Scientist: The surface this nanobody covers spans loops and neighbouring helices of a Rap1a immunity protein domain-containing protein from Bradyrhizobium sp. STM 3843.

The target, possibly a single domain, is: MSARTFLDNYDKYGVPMQDFYEKMLGANENGMSWANAAIEVEGGVKLYCMPDSLALAPQQNVQILRQYVTDHPEHAKRPFGLVLLSALRETFPCPAGKRP

The starting nanobody is: QVQLVESGGGLVQPGGSLRLSCAASGSDFKLSDHGWYRQAPGKQRELVAHIYANGIAAYADSVKGRFTISRDNAKNTVYLQMNSLKPEDTAVYYCNEELRERGRGGGYYVAETESWGQGTQVTVSS

Here is the predicted structure of the unmutated complex.
């Protein structure tokens, strides 16, 4: 499912289906957050850096995806999980570290 | 130079509302992230709410559902709407602006400029 298709379906079907899409996107972000933690434990540079003291609402992952697709329409046909990762990296950049 | 001026603090009863404003000048406001922090006497300063340049807002658990951060790019102003105020919200509230210079390839920043206001007192008391 592309990011464009995800957003079109999210907008099309109303509140009960929107909750399902929000949970799907939230599960993707949660998996990415654990991958981030594993990278950091092994001494790597995290893929994105959200402040630990803040929490996002489930709807905000959808907002992040939508804003990124608006700003980068050429990426809209990519898988929604990959596009979400790119959007998280743009929204929450990490401090520069040594690059391999 | 970047200058941040907070206003809208004061004394309010529990359950009341206040709206804080932070007017910015001399900055790349639209490209910056903004936050509200607070510091109560004898406590460490804590981040309360943050709004990213793309409009995404995030909140500390202690204020989620009660506080709303927003901004007006035309007025270079950040707002904190504070509803259902409690005595534990009593603190000096500080506005913050962060400009992050992105590196090649994205996903990281190579420099950060951070600016602070002088603070505004919020007191929630009977």
């Amino acid at each position: 499912m592309s990011a464009r298709t995800f957003l079109d379906n999210y907008d099309k079907y109303g509140v009960p289906m929107q909750d399902f899409y929000e949970k799907m996107l939230g599960a993707n972000e949660n998996g990415m957050s654990w991958a981030n933690a594993a990278i950091e434990v092994e001494g790597g540079v995290k893929l994105y850096c959200m402040p630990d003291s803040l929490a996002l609402a489930p709807q905000q992952n959808v907002q992040i995806l939508r804003q990124y697709v608006t700003d980068h329409p050429e990426h809209a046909k990519r898988p929604f999980g990959l596009v979400l990762l790119s959007a998280l990296r743009e929204t929450f950049p990490c401090p520069a570290g040594k690059r391999p | 130079q970047v200058q941040l001026v907070e206003s809208g603090g004061g004394l309010v009863q529990p359950g009341g509302s206040l709206r804080l404003s932070c007017a910015a000048s001399g900055s790349d406001f639209k490209l910056s992230d903004h936050g509200w922090y607070r510091q109560a006497p004898g406590k460490q300063r804590e981040l309360v709410a943050h709004i990213y340049a793309n409009g995404i807002a995030a909140y500390a658990d202690s204020v989620k559902g009660r506080f709303t951060i927003s901004r007006d790019n035309a007025k270079n102003t950040v707002y904190l709407q504070m509803n259902s105020l409690k005595p534990e919200d009593t603190a000096v509230y500080y506005c913050n602006e962060e400009l992050r210079e992105r590196g090649r390839g994205g996903g990281y920043y190579v420099a950060e400029t951070e600016s602070w206001g002088q603070g505004t007192q919020v007191t929630v008391s009977s």

Numbering is sequential along each chain. How do they meet?

Colleague: Every structure and binding outcome here is computed, not measured. The nanobody's CDR2 lies against target L54, Q63, I64, T91 and F92, while CDR3 follows the target from E90 to R99.

Scientist: Take E101R with G103D in the nanobody's CDR3. Neither original residue holds a steady contact.

Colleague: Predicted affinity rises, and this candidate becomes the incumbent, our best so far. Neither new residue holds a contact either, but binder R100 now hydrogen-bonds to the backbone of target E90 and T91, while R102 and G107 lose their bonds to the target backbone. The loop probably resettles, though neither substitution can be credited alone.

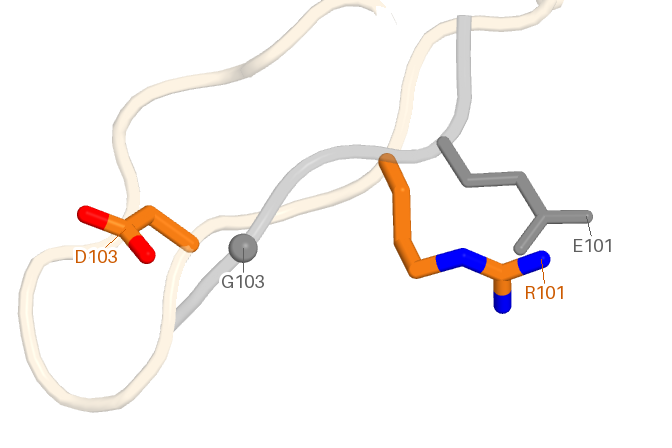
E101R and G103D, with old side chains gray and new ones orange; target residues, blue in these close-ups, are too distant to appear. Only one of the repeated predictions is pictured each time, with dashes for its possible hydrogen bonds; only those that persist from model to model count as bonds in the text.

Scientist: What about R100Y? Besides making those bonds, the arginine rests against target P93.

Colleague: Computed binding goes down sharply, and no reliable pose emerges. Tyrosine presumably cannot mimic arginine's several hydrogen-bond donors.

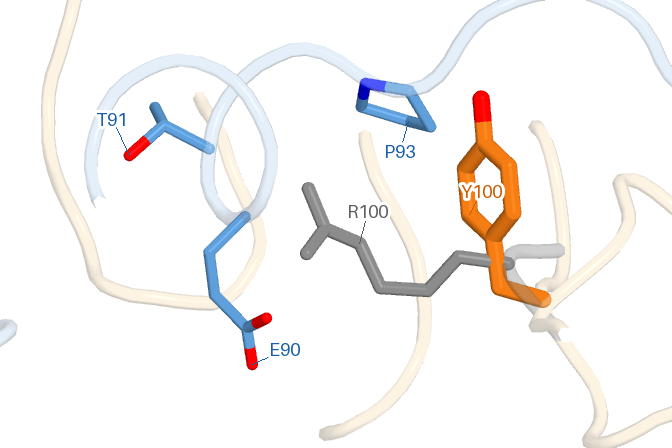
R100Y overlaid on the incumbent's pose, with target E90, T91 and P93.

Scientist: In CDR2, I56 lies against target Q63, I64 and T91. And I56V?

Colleague: Predicted binding is essentially unchanged, so the incumbent stays. The shorter valine keeps I64 and T91, suggesting that the Q63 contact adds little.

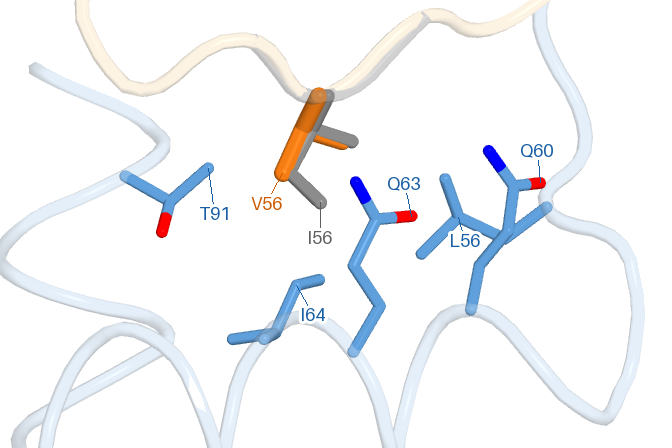
I56V among target L56, Q60, Q63, I64 and T91.

Scientist: Suppose R100V accompanies Y109R, replacing the backbone-bonding arginine and a CDR3 tyrosine that leans on target E90.

Colleague: The pair is predicted to bind far more weakly, with no trustworthy placement. Valine's side chain cannot hydrogen-bond, which might suffice, but Y109R could contribute too.

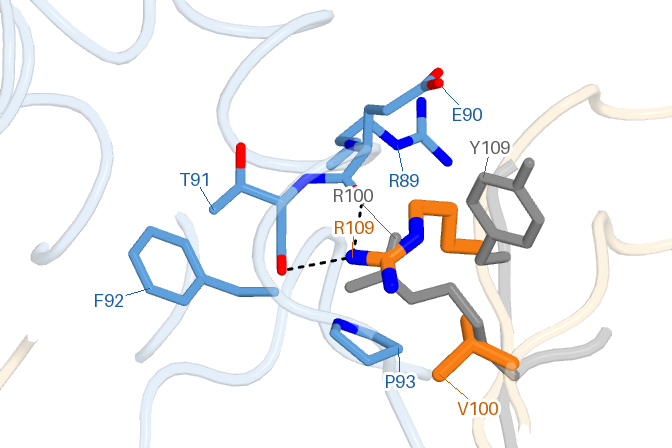
R100V and Y109R beside target R89 through P93.

Scientist: E112 in CDR3 only grazes target A96. What does E112L do?

Colleague: Predicted affinity falls steeply, and the docking becomes uncertain. So faint a contact doesn't explain this; perhaps the glutamate supports the loop's shape.

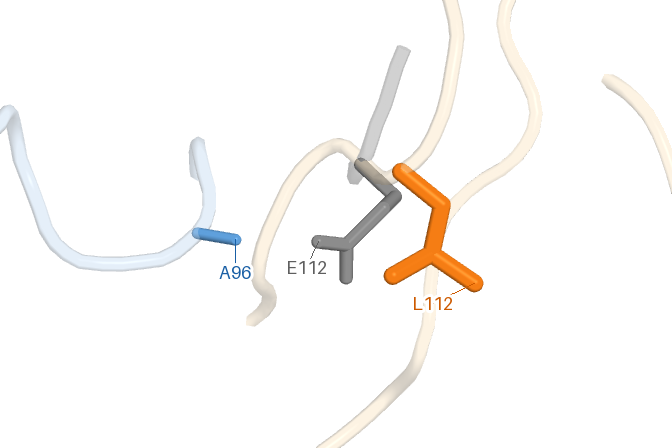
E112L superimposed on the incumbent's pose, near target A96.

Scientist: How about G107S, where the CDR3 glycine brushes target E90?

Colleague: Computed binding holds about level, and glycine stays. Serine finds no lasting partner, so there seems to be room for a small side chain but little reward.

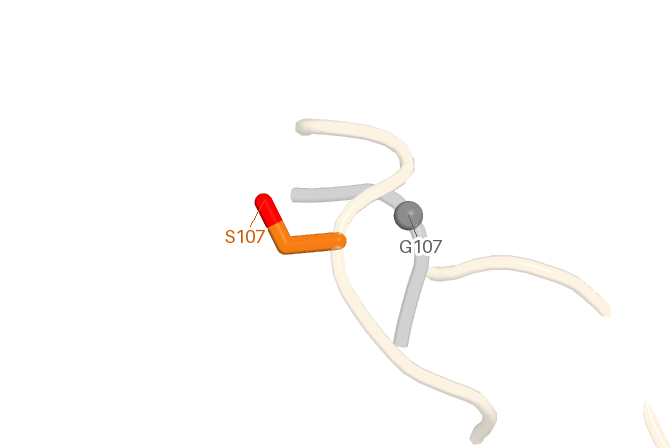
G107S, with no target residue near enough to draw.

Scientist: L99 in CDR3 has no persistent target contact. Does L99A matter?

Colleague: Predicted affinity hardly moves, and the incumbent stands. Alanine also stays clear of the target, although binder K64 picks up target A55 and binder Y108 picks up target E90. The leucine's bulk appears dispensable.

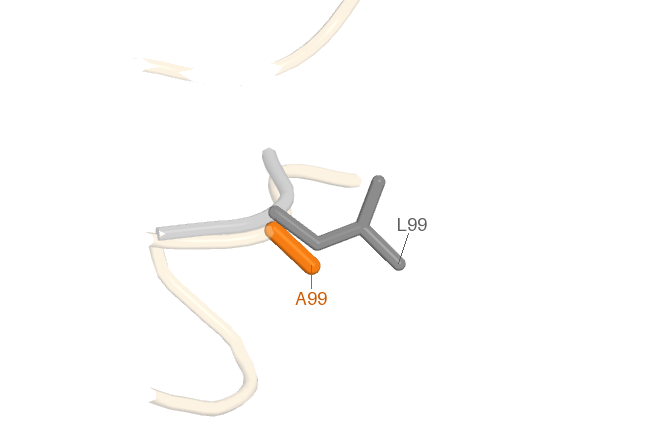
L99A, with no target residue within drawing range.

Scientist: Consider Y52F with G107K. The CDR2 tyrosine sits against target T91 and F92, and the glycine skims E90.

Colleague: Together they are predicted to diminish binding. Phenylalanine keeps both contacts and adds target P51, but lysine brings positive charge near target R89, and binder R102 loses a salt bridge to target E90. Repulsion is plausible, though the missing hydroxyl may also matter.

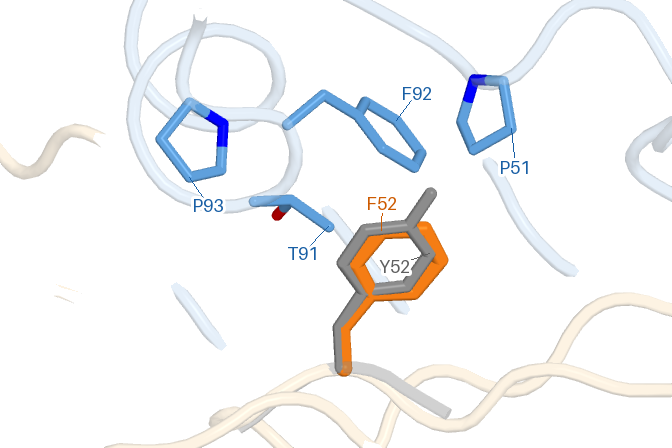
Y52F against target P51, T91, F92 and P93.

Scientist: Could R100T stand in for the arginine's bonds to target E90 and T91?

Colleague: Predicted binding is much weaker, without a dependable pose. Threonine is polar but probably too short. All three replacements tried here lack arginine's long reach and guanidinium group.

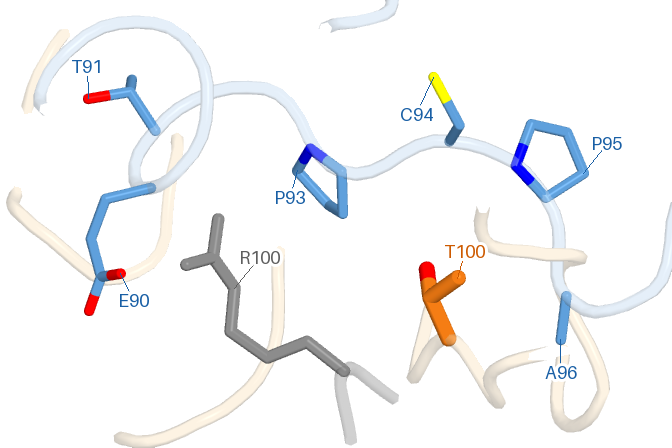
R100T placed on the incumbent's pose, beside target E90, T91 and P93 through A96.

Scientist: And Y52K, exchanging the ring that meets target T91 and F92?

Colleague: Computed binding drops heavily, and the nanobody has no convincing position. A flexible, charged chain is probably a poor substitute for a flat ring on this largely nonpolar patch.

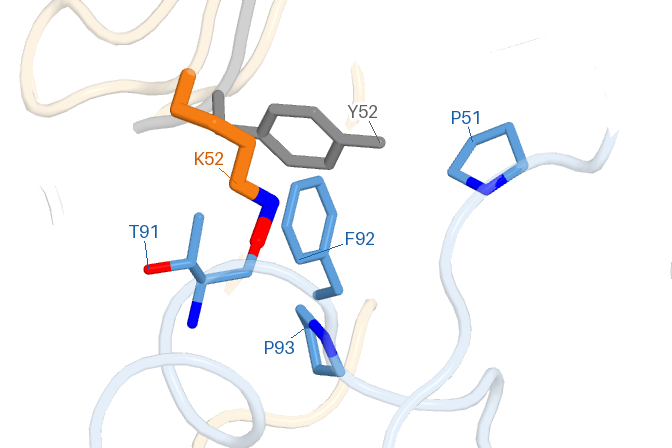
Y52K near target P51, T91, F92 and P93.

Scientist: Over in CDR1, D33 makes glancing contact with target P93. What follows from D33E?

Colleague: Predicted affinity falls. Glutamate makes no stable contact, the pose shifts, and binder R100 loses its hold on target E90, T91 and P93, with R102 partly taking over. The shorter aspartate may help position R100.

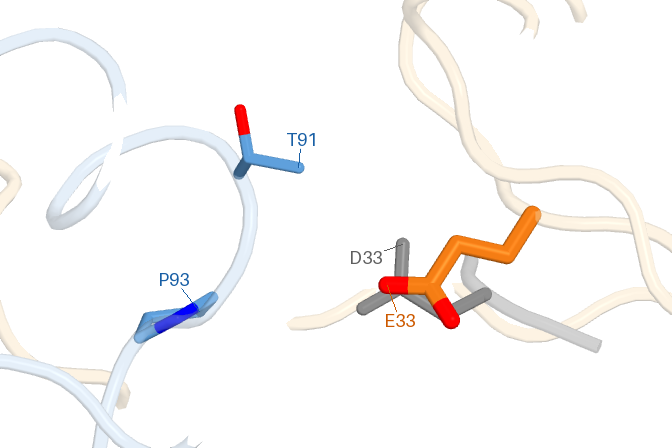
D33E beside target T91 and P93.

Scientist: A58 in CDR2 touches target L54. How does A58L fare?

Colleague: It is predicted to bind more tightly and becomes the incumbent. Leucine keeps target L54 and also reaches L56 and F92, apparently filling a hydrophobic space that alanine leaves open.

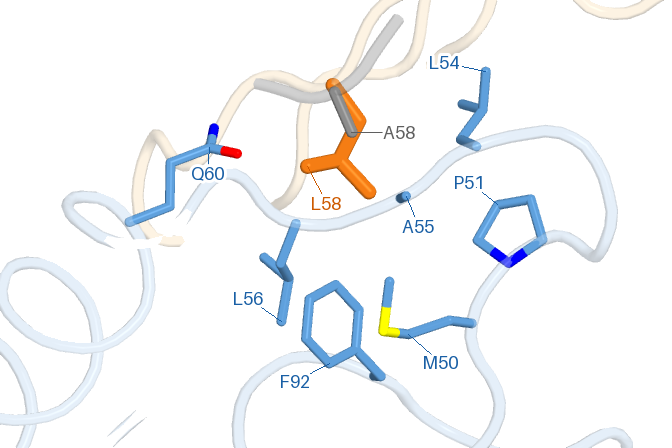
A58L among target residues including L54, L56 and F92.

Scientist: Then take L58F with Y109I, changing that leucine on target L54, L56 and F92 and the tyrosine on E90.

Colleague: Computed binding goes down, so both originals stay. The pose moves: phenylalanine meets target P51 and L54 but misses L56 and F92, while isoleucine lies on C94 and A96. Binder framework residue L47 also loses target P51 and L54. The ring may fit poorly, but the two effects can't be separated.

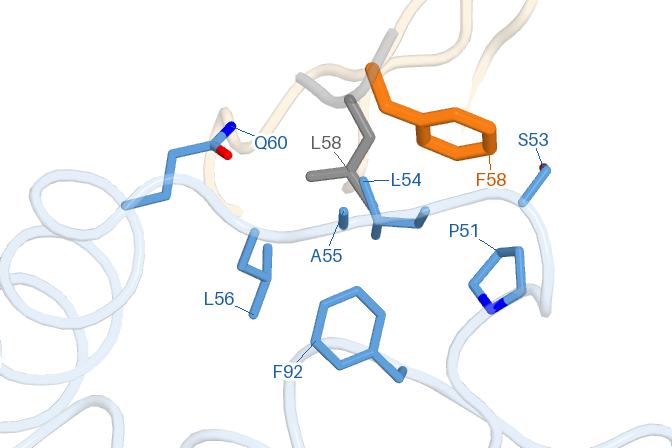
L58F with target residues including P51, L54, L56 and F92.

Scientist: What of D28N with G107Y? The CDR1 aspartate has no regular partner, and the glycine just reaches target E90.

Colleague: Predicted binding is about the same, and neither is kept. Asparagine remains unengaged. The new tyrosine settles on target R89 while binder Y108 leaves it, so contacts seem to be traded rather than added.

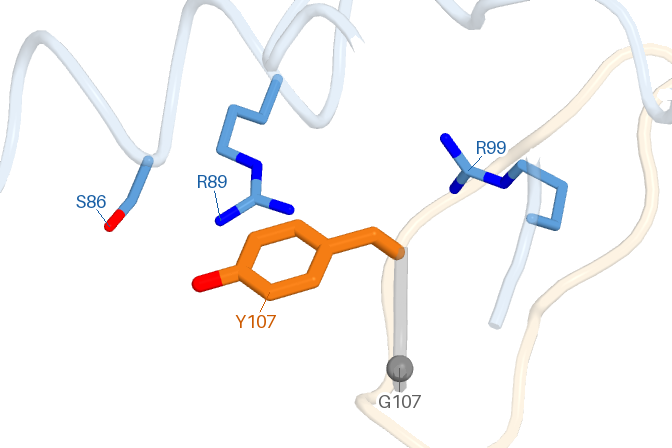
G107Y near target S86, R89 and R99.

Scientist: Now D33Y, at the aspartate on the fringe of target P93?

Colleague: This candidate is predicted to bind far more weakly. Tyrosine lies against P93, but binder Y52 loses its contact with that proline, and R100 loses both backbone bonds. As with glutamate, a larger residue seems to unseat the arginine.

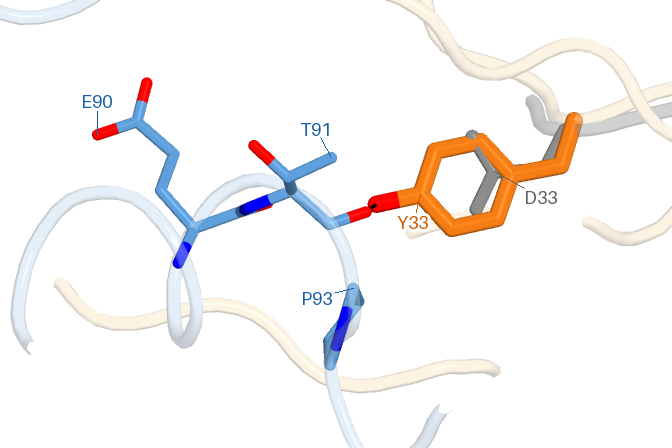
D33Y alongside target E90, T91 and P93.

Scientist: And D103P with Y108S in CDR3? The aspartate lightly touches target R99, and the tyrosine rests on R89.

Colleague: Predicted binding is weaker, leaving the incumbent in place. Proline still grazes R99, and serine hydrogen-bonds to R89 and to the backbone of the target's L47. Those bonds may not repay the lost ring, or proline may constrain the loop unfavorably.

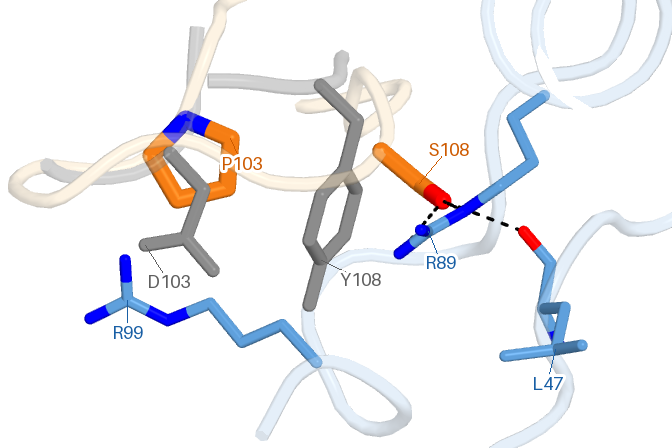
D103P and Y108S with target L47, R89 and R99.

Scientist: Which design comes out best overall?

Colleague: The one carrying E101R, G103D and A58L. Its predicted binding is much stronger than the starting nanobody's, with moderate confidence in the modelled interface.

Its sequence is: QVQLVESGGGLVQPGGSLRLSCAASGSDFKLSDHGWYRQAPGKQRELVAHIYANGIALYADSVKGRFTISRDNAKNTVYLQMNSLKPEDTAVYYCNEELRRRDRGGGYYVAETESWGQGTQVTVSS

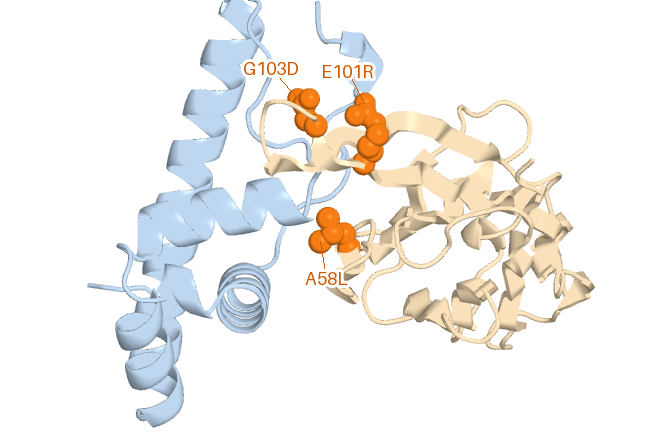
The final complex, with the target pale blue, the binder pale orange and the substituted side chains as orange spheres.

Scientist: So what does this target want from a binder?

Colleague: The predictions favor two anchors. One is largely hydrophobic: leucine at binder position 58 against target L54, L56 and F92, an aromatic ring at 52 over T91, F92 and P93, and isoleucine or valine at 56 against I64. Binder L47 adds packing, while N54 and the A57 backbone hydrogen-bond to target T91 and Q60.

The other is arginine at binder position 100, bonding to the backbone of target E90 and T91. Nearby, binder R102 pairs with target E90, tyrosines 108 and 109 cover R89 and E90, and the A111 backbone bonds to C94 and A96.

Binder positions 99 and 107 appear more forgiving, although positive charge near target R89 is suspect. The predictions argue against replacing binder R100, enlarging D33, putting lysine at 52 or swapping E112 for leucine, even though D33 and E112 scarcely meet the target.